# Recognition of a bacterial head decoration protein by a minibinder

Target, a head decoration protein from bacteria: MAAFIHDTVLDQALSYIDSNCENLYICSTQPTTFAEASSTYKLGTKATPSIGAPTNGDSSGRKIVVAAITDGTVSANGTAGFVALTDDSASMLLAVQALNATQVLTSGNTFTLTEFDITIPDPA

Starting minibinder, 65 residues: MKRRRRVRIETPDGVYEFEAEVEEFSTDAFSIYAFEREIDGEDYYVSLLYDKNGKLIAQALQRLN

The target site combines an N-terminal loop (A3 to H6), a helix bearing V9, Q12, A13, Y16 and I17, and strand residues including M92, L93, L94 and I120. The binder meets this largely nonpolar surface with its β-strands and connecting loops. All structures here are computed, and every statement about binding is a prediction drawn from a modeled interface, with nothing measured. Each change is made in the binder, on the best design so far, and judged against that design.

## Y33→W

With Y33→W, the design is predicted to bind worse than the starting sequence. Binder Y33, in strand 3, has no lasting contact with the target, and the tryptophan version cannot be placed reliably. The contacts do not explain the loss.

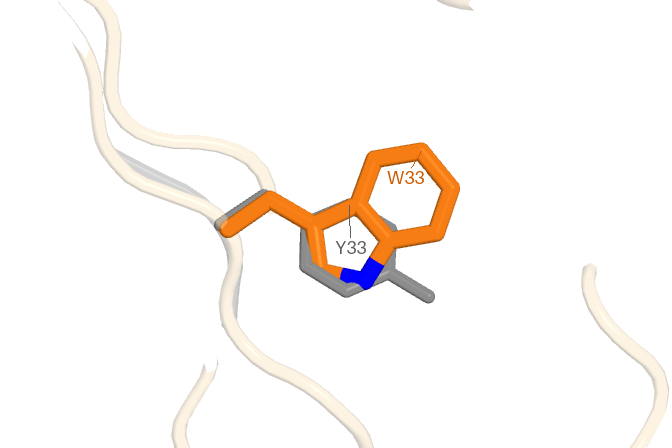
Y33→W appears with the old side chain gray and the new one orange; target residues, blue in the close-ups, are too distant to be drawn here. In every panel, a dashed line is a polar contact in that particular model; some don't hold up in repeat predictions, and the text doesn't count them.

## A29→N

The A29→N design is predicted to bind worse. Binder A29 sits in a loop against target M92 and L94, and asparagine leaves the binding arrangement uncertain. A larger, polar amide probably suits these hydrocarbon-rich neighbors less well than a methyl group does.

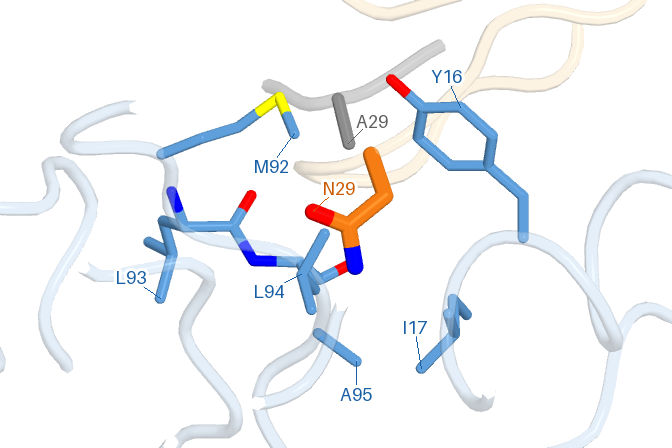
A29→N is laid onto the earlier design's pose, beside target Y16, I17 and M92 to A95.

## F30→Y

Predicted binding worsens with F30→Y. The binder's phenyl ring, in strand 3, lies against target A13, I17 and I120, whereas tyrosine yields no dependable model of the complex. Its added hydroxyl may have to shed water in this nonpolar patch without finding a hydrogen-bond partner.

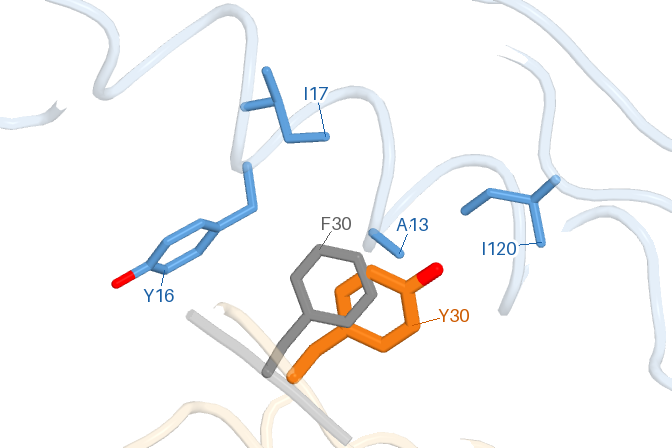
F30→Y is shown among target A13, Y16, I17 and I120.

## T27→Y

The design carrying T27→Y is predicted to bind far better and becomes the best design so far. In this binder loop, threonine only grazes target L94, while tyrosine rests against target I120. The broad ring plausibly covers nonpolar surface that the short threonine cannot reach.

Nearby contacts shift too. Binder F25 leaves target I120 for I5 and P123, binder I32 exchanges target A13 for V9, and binder D28 loses its hydrogen bond to the backbone of target L93. The gain may therefore reflect this wider rearrangement as well. Y27 is carried forward.

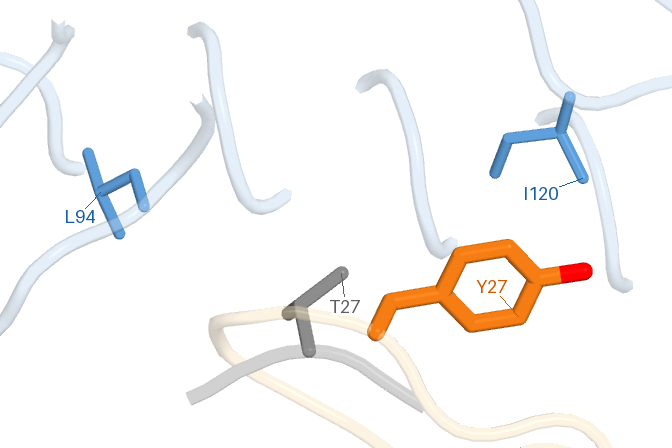
T27→Y is drawn with target L94 and I120.

## L49→F

L49→F gives a design predicted to bind far worse than the best design so far. From strand 4, binder L49 meets Q12 and A13 on the target helix. With phenylalanine, no convincing complex emerges, perhaps because a rigid, flat ring fits poorly in the space between sheet and helix.

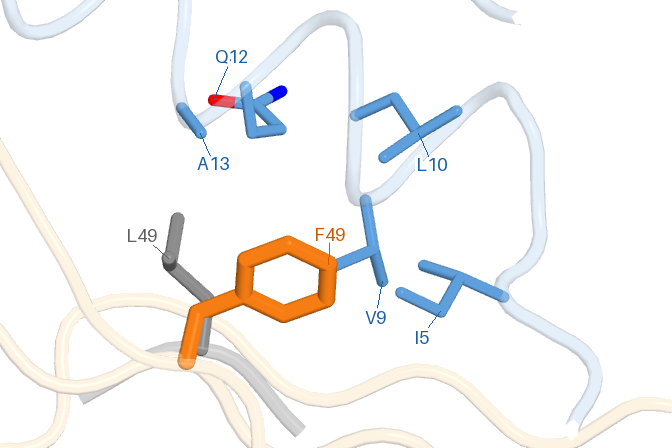
L49→F is overlaid on the earlier design's pose, near target I5, V9, L10, Q12 and A13.

## F30→Q

After F30→Q, the binder is predicted to bind far worse. The change removes the ring that contacts target A13, I17 and I120, and the binder's placement becomes unreliable. Glutamine and tyrosine both bring polar groups to this position, so their results together suggest that the patch prefers a wholly nonpolar partner.

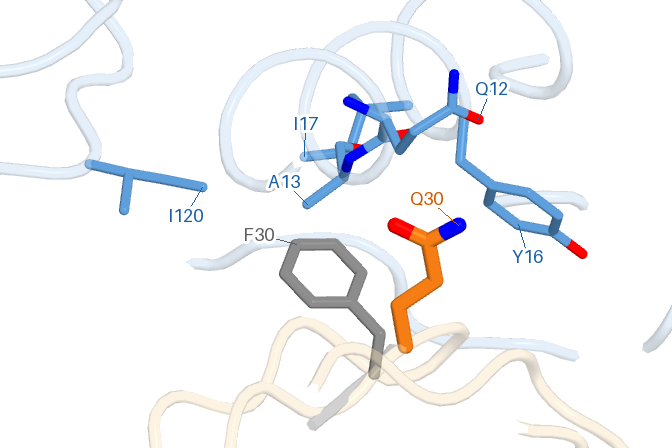
Target Q12, A13, Y16, I17 and I120 surround the F30→Q change.

## Q59→R

The prediction for Q59→R is far worse binding. Binder Q59, in strand 5, only brushes target V9, and the arginine design has no well-defined docking. Added length or positive charge may be unwelcome here, but so slight a contact does not explain so large an effect.

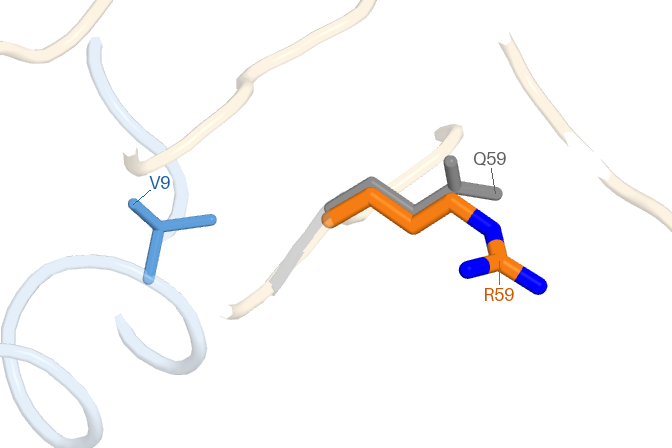
Q59→R appears next to target V9.

## A58→M

With A58→M, the design is predicted to bind far worse. Binder A58, in strand 5, sits against target Q12, and methionine leaves the complex unresolved. An alanine contact implies a close approach between the chains, so a longer side chain probably crowds the helix.

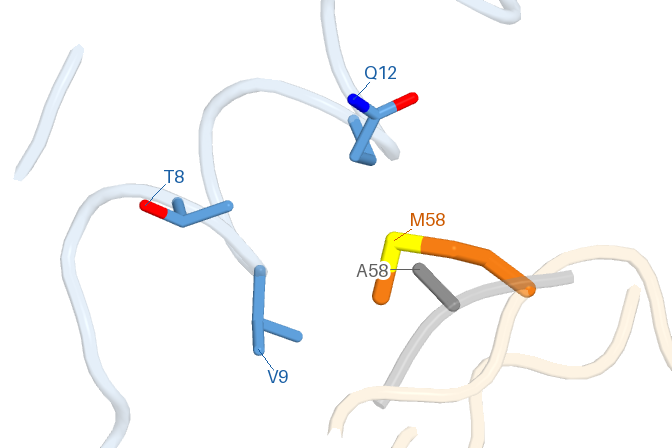
A58→M is shown with target T8, V9 and Q12.

## R37→A

The R37→A design is predicted to bind far better. Neither arginine nor alanine at this strand 3 position keeps a contact with the target, so the contacts offer no explanation. Removing a long, positively charged side chain might act indirectly, through the binder's own structure or charge balance. The best design so far now carries Y27 and A37.

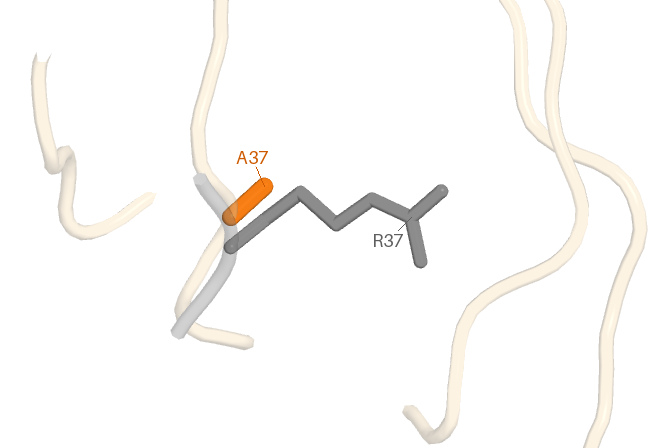
R37→A is shown with no target residue near enough to draw.

## Q62→E

Predicted binding is essentially unchanged by Q62→E. Binder Q62, in strand 5, lies against target F4 and H6, which glutamate only skims. Meanwhile, binder S47 gains a hydrogen bond to target H6. Looser packing and the new bond may offset each other, and the best design so far keeps Q62.

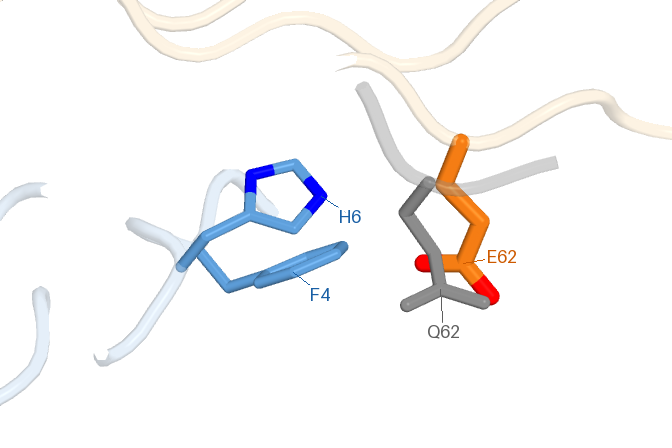
Q62→E is drawn beside target F4 and H6.

## I32→T

I32→T makes predicted binding far worse. Binder I32, in strand 3, nestles against target I5 and V9, and the threonine design cannot be positioned with confidence. Both side chains branch near the backbone, but threonine is smaller and carries a hydroxyl. The likely cost is lost hydrophobic contact.

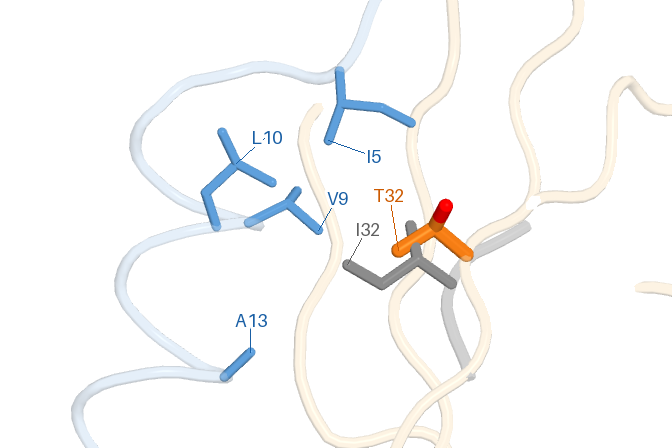
I32→T appears among target I5, V9, L10 and A13.

## E36→Q

With E36→Q, the design is predicted to bind better. Binder E36, in strand 3, has no persistent target contact, and glutamine makes only a glancing one with target M1. The change removes a negative charge while preserving shape, which may matter more than that faint contact, though the cause is uncertain. Q36 joins Y27 and A37 in the best design so far.

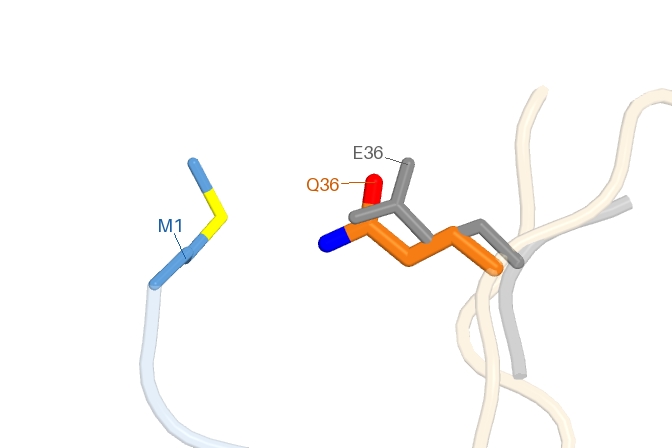
E36→Q is shown with target M1.

## A29→T

The design with A29→T is predicted to bind far worse. At this stage binder A29 lies against target Y16 and L94, and threonine gives no trustworthy bound arrangement. Like asparagine, it adds both bulk and polarity. Either could disturb a snug loop contact, and these designs do not separate the two.

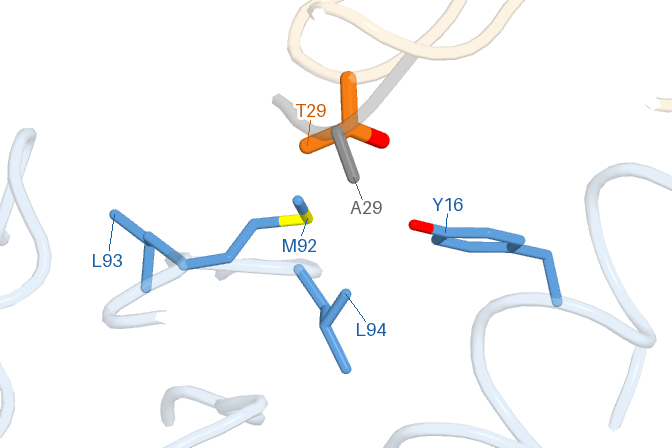
A29→T is drawn near target Y16, M92, L93 and L94.

## L49→V

Far worse binding is predicted for L49→V. Binder L49 reaches target Q12 and A13, whereas the valine design finds no reliable seat. Valine is also nonpolar but is shorter and may fail to span the gap. Alongside the phenylalanine result, this suggests that hydrophobicity alone is insufficient here.

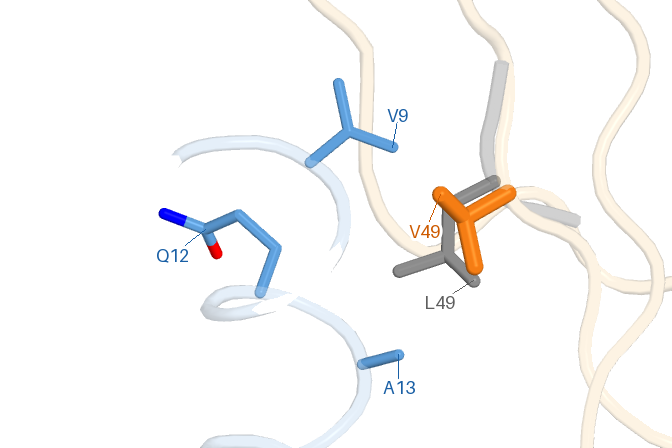
L49→V appears with target V9, Q12 and A13.

## D51→M

D51→M yields a design predicted to bind far worse. Binder D51, in strand 4, makes marginal contact with target Y16, while methionine settles against both Y16 and M92. Elsewhere, however, binder D28 loses target L93, binder A29 loses target Y16, and binder F30 loses target I120. Methionine seems to gain its local packing by displacing a more valuable stretch of the interface.

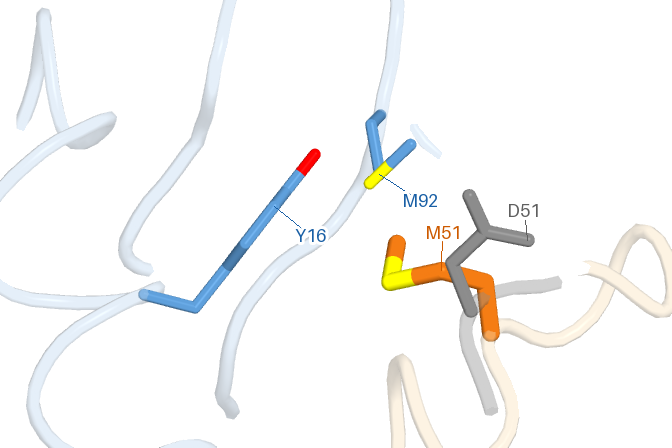
D51→M is shown beside target Y16 and M92.

## L49→Y

With L49→Y, the binder is predicted to bind far worse. Leucine's fit against target Q12 and A13 gives way to a complex of uncertain geometry. Tyrosine's hydroxyl need not be the cause, since phenylalanine and valine also fare poorly. A preference for leucine's size and shape would account for all three.

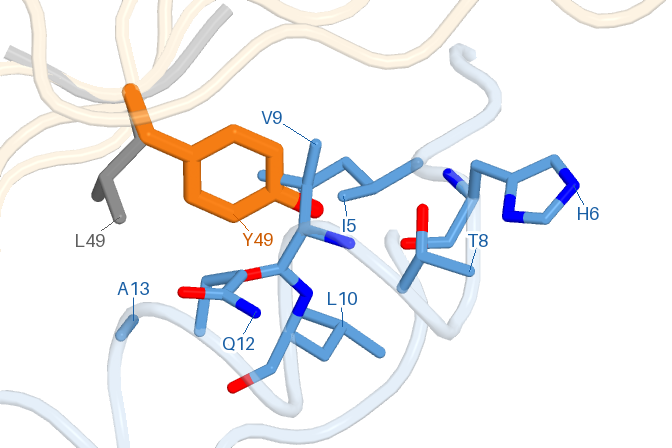
L49→Y is superimposed on the earlier design's pose, with target residues including I5, V9, Q12 and A13.

## T27→Y, E36→Q and R37→A together

The best design overall carries these three changes: MKRRRRVRIETPDGVYEFEAEVEEFSYDAFSIYAFQAEIDGEDYYVSLLYDKNGKLIAQALQRLN

It is predicted to bind far better than the starting design, and its interface is modeled with confidence.

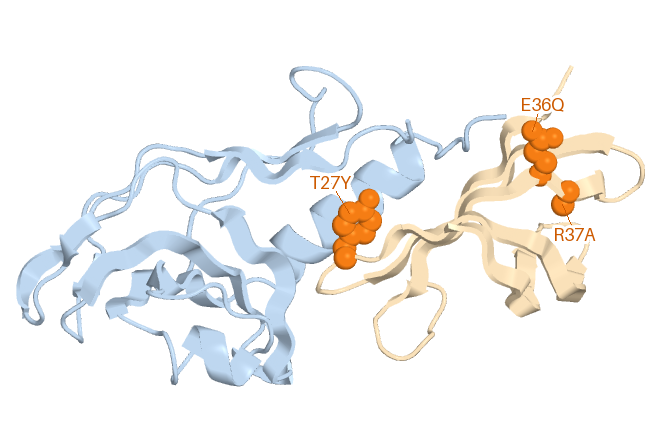
The whole complex shows the target in pale blue and the binder in pale orange, with the side chains from T27→Y, E36→Q and R37→A as orange spheres.

## What this target wants from a binder

The predictions favor a closely fitted, nonpolar center. Binder F30 supplies a plain aromatic ring to target A13, Y16, I17 and I120. Binder I32 offers a branched hydrocarbon to target I5 and V9, and binder L49 matches the helix at target Q12 and A13. Tyrosine at binder position 27 adds an aromatic contact with target I120, while alanine is favored over the larger residues tried at 29 and 58.

Around this center, binder F25 covers target A3, I5 and P123, binder Y45 meets target F4, binder I57 meets target Y16, and binder S47 hydrogen-bonds to the backbone of target H6. These positions are not varied, so their preferences remain open. Outside the main contacts, the predictions favor uncharged Q36 and A37 in the binder for unclear reasons, and edge position 62 accepts glutamine or glutamate.

In the binder, the predictions disfavor polar groups at 30 and 32, added bulk at 29 and 58, and valine or aromatic rings at 49. They also weigh against tryptophan at 33, arginine at 59, and methionine at 51, where new packing comes with the loss of established contacts.